User: Which surface does this 71-residue minibinder cover on UPF0319 protein VP1009 from Vibrio parahaemolyticus?

Target: DTTHKTDVSVTLSTAQGVQVLFVNGVSTDELSTPYTLIDGSNQVVIKVNKAIGRGDKRTQVYSAPYILGFSSGAGELYIDAPSFRDKRQADKLFEKDTMDWKVSINDKSIDYSQYKMPGKKGAFPYSNLDEQLAEYNELNGVYFSNGKRVELSELQATGTAKETHRVNSPLTKAKIAYLEMTDEERQLFMKWVSQQ

Starting binder: DDDFFTDEEYEFFARLLIRLANASPAQRQRAFDRIQRGRGSGAGPEFRNWDDFARFFLRRFDAYLRRRRRR

Computed backbone of the complex, before any changes:
Amino acid sequence: DTTHKTDVSVTLSTAQGVQVLFVNGVSTDELSTPYTLIDGSNQVVIKVNKAIGRGDKRTQVYSAPYILGFSSGAGELYIDAPSFRDKRQADKLFEKDTMDWKVSINDKSIDYSQYKMPGKKGAFPYSNLDEQLAEYNELNGVYFSNGKRVELSELQATGTAKETHRVNSPLTKAKIAYLEMTDEERQLFMKWVSQQ
Amino acid sequence: DDDFFTDEEYEFFARLLIRLANASPAQRQRAFDRIQRGRGSGAGPEFRNWDDFARFFLRRFDAYLRRRRRR
């Protein structure tokens, strides 16, 4: 009988036009669908990337990426964006600091946090999205190891400073390295920093 | 100004095109995929592959070079 699962199974799916960019600090470039979430606290980065219209009026619209945080249990976690009919309506929605993302498990809405990523100037403001996410996570005390949220001390204790997770910022890496220095090395480092 | 690329982007992509001139199709596809992941909000031209992007870039880069001035 195959009706039972051995553990909590949490999968992420999205409506057409909602693109997932990161799952718990791992770029979707490195993942296969269906994406797997953990039972508990999750972080994903998503955006709208959707074709609208038909025939020769077909066009592509893109939103900024958003960092979503939520707690998930067993089942399928589903994310959809608010609907829009045309580019003008989409652009008005995308100008806002928040998006009315529809996040549900088994057709029941769940609470989530969101943060619209500001990006840098240009046509490709998110060309360094992993660096921008790492900076956000550092500022918010969010660290990952193997797709699981951890505390900074846990990274130091496991020696994962050498095995850097892509979304751990250079600042996080520097903090870990500094904590591993001797007092002499720290004084030398601080002197070097003051000269920069 | 309504230029699609910033000056910094013009310089970066010009270098990238040179670096990828002898790259395999797979290498170019991976670079294109990374570029597209960084695409900004709003509407704009849709690129289906590296060649579409490179052609669009080069037409605008030519105009950029003509506009560029020295101090």
């Amino acid at each position: 009988d195959t009706t039972h699962k051995t553990d909590v199974s949490v999968t992420l799916s999205t409506a057409q036009g909602v693109q997932v960019l990161f799952v718990n600090g791992v770029s979707t470039d490195e993942l296969s669908t269906p994406y797997t979430l953990i039972d508990g606290s999750n972080q994903v980065v998503i955006k709208v990337n959707k074709a609208i219209g038909r025939g020769d009026k077909r066009t592509q619209v893109y939103s900024a990426p958003y960092i979503l945080g939520f707690s998930s249990g067993a089942g399928e976690l589903y994310i959809d964006a608010p609907s829009f009919r045309d580019k003008r309506q989409a652009d008005k929605l995308f100008e806002k600091d928040t998006m009315d993302w529809k996040v549900s498990i088994n057709d029941k809405s769940i609470d989530y946090s969101q943060y619209k990523m500001p990006g840098k100037k240009g046509a490709f403001p998110y060309s360094n999205l992993d660096e921008q996410l790492a900076e956000y996570n550092e500022l918010n005390g969010v660290y990952f190891s193997n797709g699981k949220r951890v505390e900074l001390s846990e990274l130091q204790a496991t020696g994962t400073a050498k095995e850097t997770h892509r979304v751990n910022s250079p600042l996080t890496k520097a903090k870990i390295a500094y904590l591993e220095m001797t007092d002499e090395e720290r004084q030398l480092f601080m002197k070097w920093v003051s000269q920069q | 100004d309504d230029d699609f690329f910033t000056d910094e982007e013009y310089e970066f992509f010009a270098r990238l095109l040179i670096r990828l001139a002898n790259a395999s199709p797979a290498q170019r596809q991976r670079a294109f995929d990374r570029i597209q992941r960084g695409r900004g909000s709003g509407a704009g031209p849709e690129f289906r592959n590296w060649d579409d992007f490179a052609r669009f870039f080069l037409r605008r880069f030519d105009a950029y070079l003509r506009r560029r001035r020295r101090r």

Expert: It covers the target's K121 to Y126 loop and the stretch from Q60 to S63, and reaches target L21, D29 and K87. All contacts and outcomes here come from structure prediction, not measurement, so real binding may differ.

User: What does the step S41->P/A43->P/E46->D do to the binder?

Expert: Binder S41 starts against target S63, A43 against target K87, and E46 against target Q60. The result ranks higher and becomes the best design so far. P41 still meets S63, P43 has no lasting contact, and D46 hydrogen bonds to target T59 and the Q60 backbone. Proline stiffening of the loop and the new bonds may both help, but their shares cannot be separated.

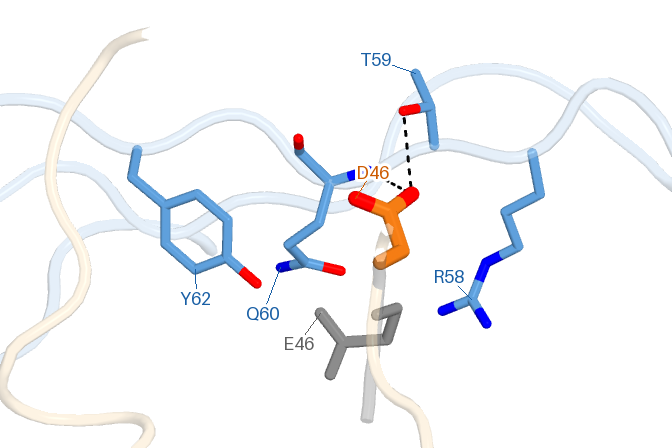
E46->D beside target T59 and Q60, with the old side chain gray, the new one orange and target residues blue. The close-ups each come from a single predicted structure, whose polar contacts are dashed; only those that persist from model to model count as bonds in the text.

User: What about E9->D/Q29->E/P41->D/F53->L?

Expert: Binder E9 hydrogen bonds to the target backbone at A123 and F124. P41 touches target S63, F53 touches target F124, and Q29 has no regular partner. This version ranks far lower and is dropped. Its placement is uncertain, so new contacts cannot be read. The shorter D9 may fail to reach the backbone, though any of the edits could be responsible.

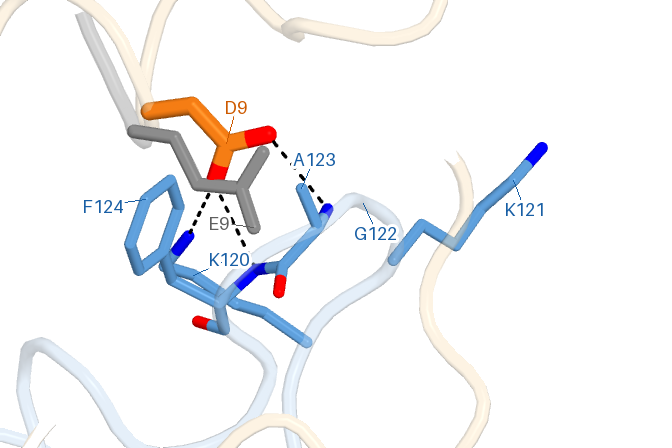
E9->D near target A123 and F124, with the old binder laid onto the new pose.

User: And I35->L alone?

Expert: I35, in the binder's second helix, rests against target F124. The edit is predicted to be harmless but brings no gain, so it is not kept. Leucine meets the same ring, suggesting that either hydrophobic shape fits.

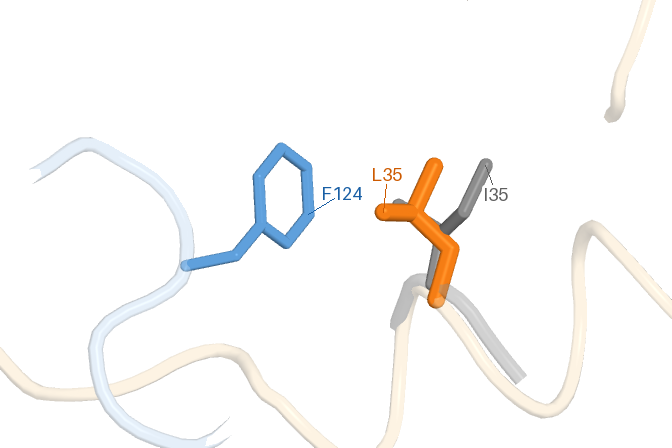
I35->L beside target F124.

User: How does G38->Q fare?

Expert: Binder G38, at the end of that helix, shares a backbone hydrogen bond with target Y126. Predicted binding is weaker, and glycine stays. Glutamine preserves the bond and touches target F124, Y126 and S127, but binder R37 loses its hydrogen bond to target S27 and its packing against D29. The longer side chain may disturb its neighbour.

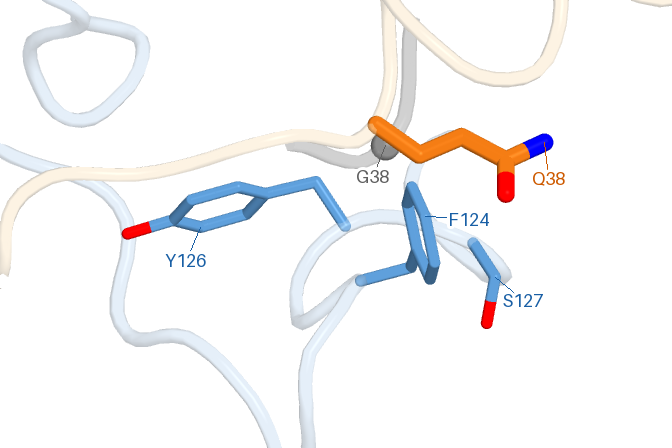
G38->Q among target F124, Y126 and S127.

User: What happens with D46->T?

Expert: In the binder's loop, D46 hydrogen bonds to target T59 and the Q60 backbone. Threonine ranks slightly higher and is carried forward. It makes both bonds too, so a short polar side chain seems sufficient without a negative charge. The contacts do not explain the small gain.

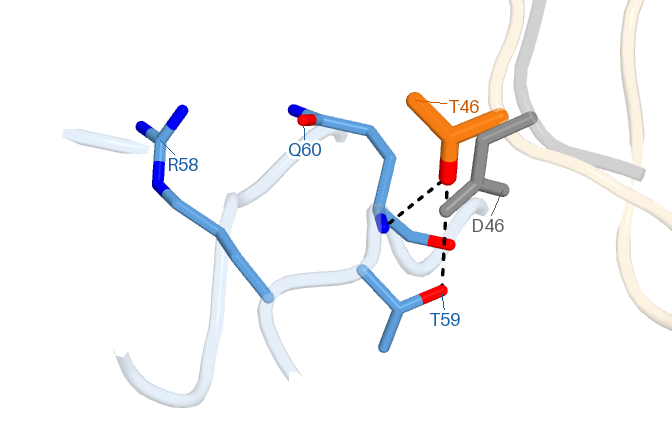
D46->T beside target R58, T59 and Q60.

User: And T6->D/I35->L/Q36->M/F61->Y?

Expert: Binder T6 grazes target K121 and G122, I35 meets target F124, Q36 hydrogen bonds to target Y62, and F61 has no consistent contact. The ranking is essentially unchanged, so the best design so far stands. D6, L35 and Y61 behave much like their predecessors, while M36 exchanges the Y62 bond for packing against F124, perhaps an even trade.

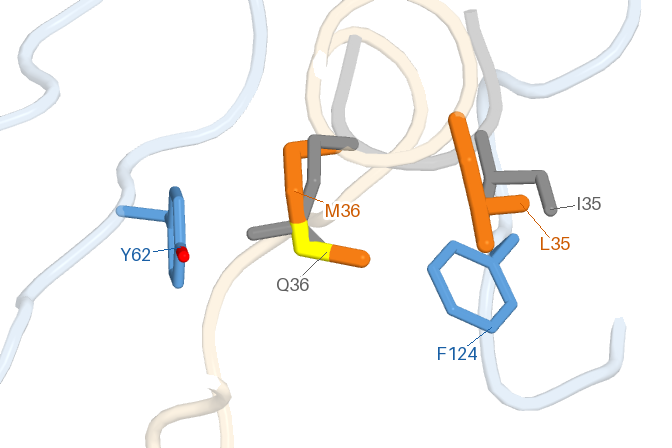
Q36->M and I35->L near target Y62 and F124.

User: What comes of Q36->D/R39->L/G40->N/G42->Y?

Expert: Binder Q36 bonds to target Y62, while R39 lies against target Y62 and F124 and bonds through its backbone to target K47. G40 skims target Y62, S63, P125 and Y126, and G42 skims target K87. Predicted binding is much weaker, and the set is discarded. No reliable arrangement emerges. The loop may need backbone angles that favor glycine, or the reach of R39, but no edit is isolated.

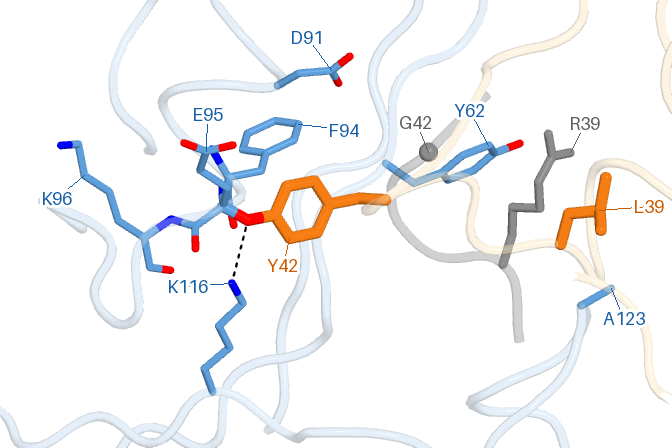
R39->L and G42->Y with target Y62, D91, F94 and A123.

User: How about D3->E/I35->L/G38->A/A63->K?

Expert: Binder I35 touches target F124, G38 has its backbone bond to target Y126, and neither D3 nor A63 regularly meets the target. This step is predicted to be slightly helpful and gives the new best design so far. A38 keeps the bond and adds contact with target F124, Y126 and S127. L35 stays on F124, while binder E3 and K63 remain unengaged. A methyl group may fill the space without glutamine's crowding, though alanine cannot take sole credit.

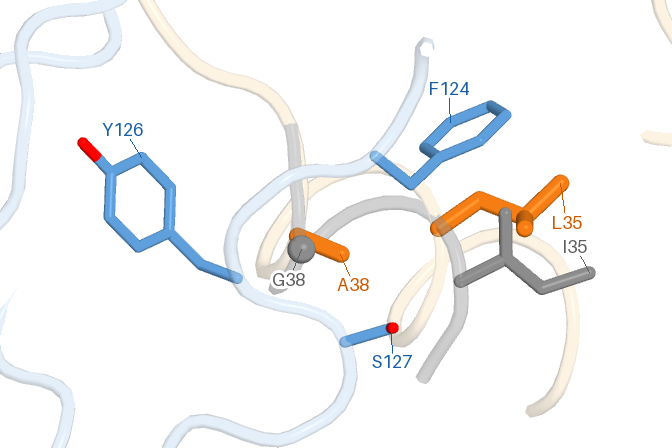
G38->A and I35->L beside target F124, Y126 and S127.

User: What does T6->D/N22->P/Q29->E do?

Expert: Binder T6 brushes target K121 and G122, whereas N22 and Q29 have no persistent partners. The design ranks lower and is set aside. D6 still only brushes the target, and P22 and E29 gain no contacts. Elsewhere, binder Q36 loses a backbone bond to target K47, and binder R48 gains a salt bridge to target D56. These mixed shifts leave the decline unexplained.

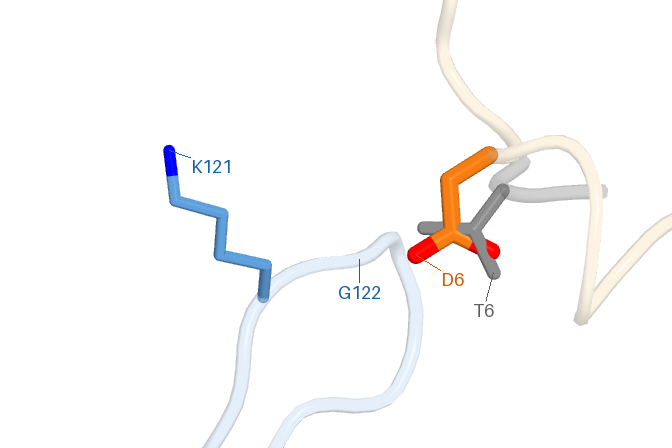
T6->D near target K121 and G122.

User: And R37->V/A38->F/G42->N/T46->L?

Expert: Binder R37 forms a salt bridge with target D29 and hydrogen bonds to target L21, S27, T28 and K47. A38 sits against target F124, Y126 and S127, G42 bonds to target K87, and T46 to target T59 and Q60. The variant is predicted to bind more weakly and is not kept. V37 retains only L21 packing and the backbone bond to K47, F38 keeps alanine's partners, and N42 and L46 hardly reach the target. Losing so much polar bonding is a likely cause.

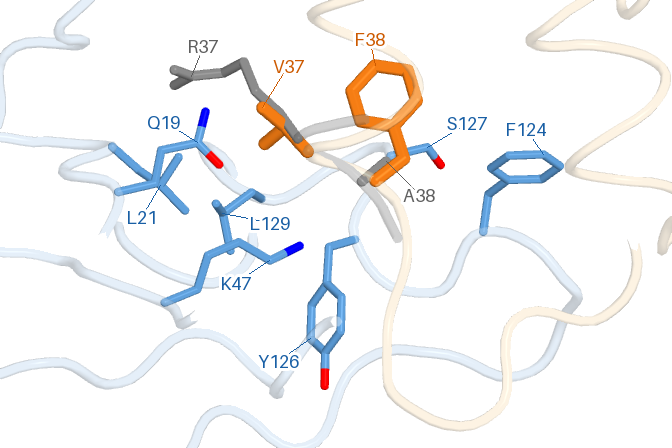
R37->V and A38->F with target L21, K47, F124 and Y126.

User: What about F13->L/N22->P/S24->T/Q36->M?

Expert: F13, in the binder's first helix, touches target F124, and Q36 bonds to target K47 and Y62. Binder loop residues N22 and S24 have no stable contacts. The combination ranks slightly higher, becoming the best design so far. L13 and M36 both meet F124, as binder F5 now does, while P22 and T24 stay unengaged. Better hydrophobic enclosure of that ring may outweigh the loss of Q36's bonds and T46's bond to target T59, although M36 also appears in an earlier neutral step.

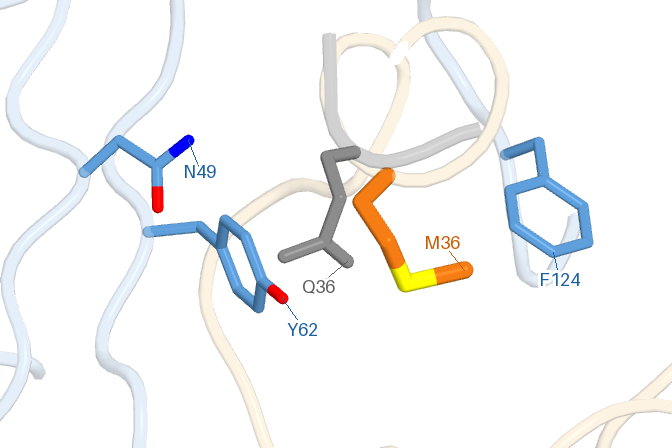
Q36->M near target N49, Y62 and F124.

User: How does L35->F/R37->Y/A38->F turn out?

Expert: Binder L35 and A38 both touch target F124, with A38 also on Y126 and S127. R37 meets target L21 and K47 and pairs with D29. The step is predicted to be very harmful and is dropped. The binder has no dependable placement, so the cause is uncertain, but the rings may overcrowd this helix face, and tyrosine cannot supply the salt bridge.

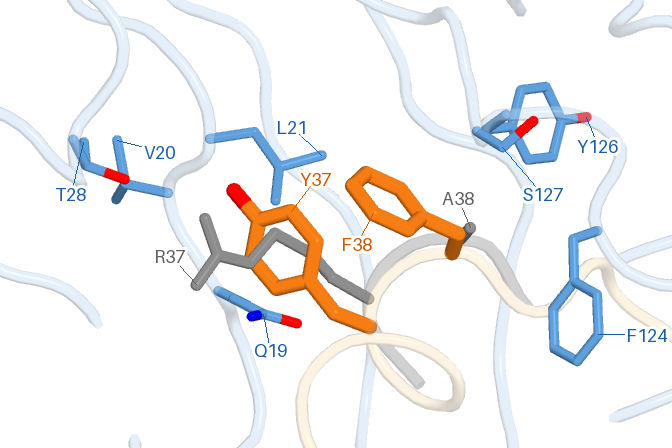
A38->F and R37->Y with target L21, T28, F124 and Y126.

User: And M36->V/A38->L/R39->F/F53->M?

Expert: All four binder residues touch target F124. A38 also meets target Y126 and S127, and R39 meets target Y62 and K47. This design ranks far lower, so none of it carries forward. V36 shifts to Y62, M53 loses regular contact, and binder G42 loses its bond to target K87, while L38 and F39 keep most of their partners. Altered packing around F124 and bulk at binder position 38 are plausible contributors.

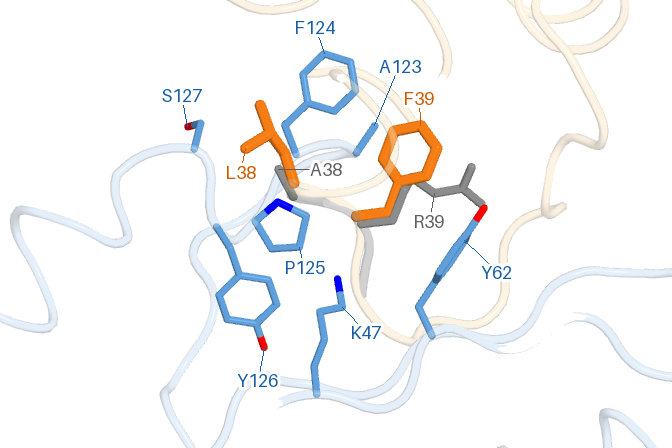
R39->F and A38->L among target K47, Y62, F124 and Y126.

User: What does P41->Q do?

Expert: Binder P41 nestles against target S63 and F94. With glutamine, the design is predicted to bind much more weakly, and proline stays. Q41 keeps S63 and bonds to target K116 but leaves F94. The loop gains other hydrogen bonds, yet binder M36 parts from target F124 and binder G42 loses its bond to target K87. Proline's rigidity and nonpolar ring probably matter more than the added bonds.

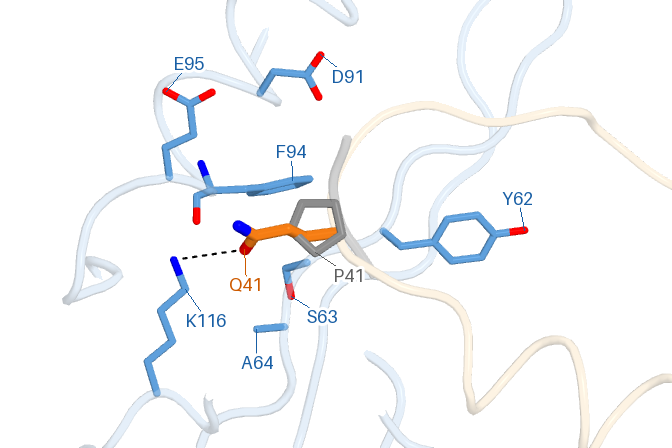
P41->Q beside target S63, F94 and K116.

User: Which design is best overall?

Expert: It carries D3->E/F13->L/N22->P/S24->T/I35->L/Q36->M/G38->A/S41->P/A43->P/E46->T, ranks far higher than the start, and has a confidently predicted interface.

Final binder: DDEFFTDEEYEFLARLLIRLAPATPAQRQRAFDRLMRARGPGPGPTFRNWDDFARFFLRRFDKYLRRRRRR

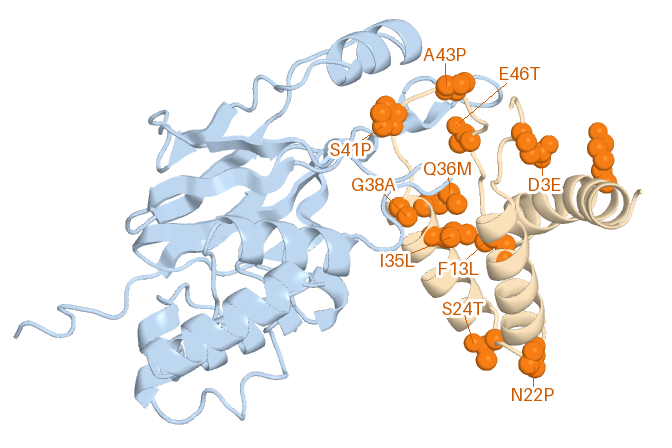
The whole final complex, with the target pale blue, the binder pale orange and side chains that differ from the start as orange spheres.

User: What does this target want from a binder?

Expert: The predictions favor a largely hydrophobic cradle for target F124, formed by binder F5, L13, L35, M36 and F53, with isoleucine equally suitable at position 35. Binder E9 holds that target loop's backbone, R39 spans target Y62 and F124, and R34 and R37 offer positive charge to target D29, though none of these is tested alone. The predictions also favor a small residue at binder position 38 against target Y126, proline at 41 against target S63 and F94, and a short polar side chain at 46 by target Q60.

The clearest things to avoid are glutamine at binder position 38 and, especially, in place of P41, despite the extra contacts. Combined edits also argue, less directly, against other bulky residues at 38, shortening E9, or replacing R37, R39, F53 or the loop glycines G40 and G42.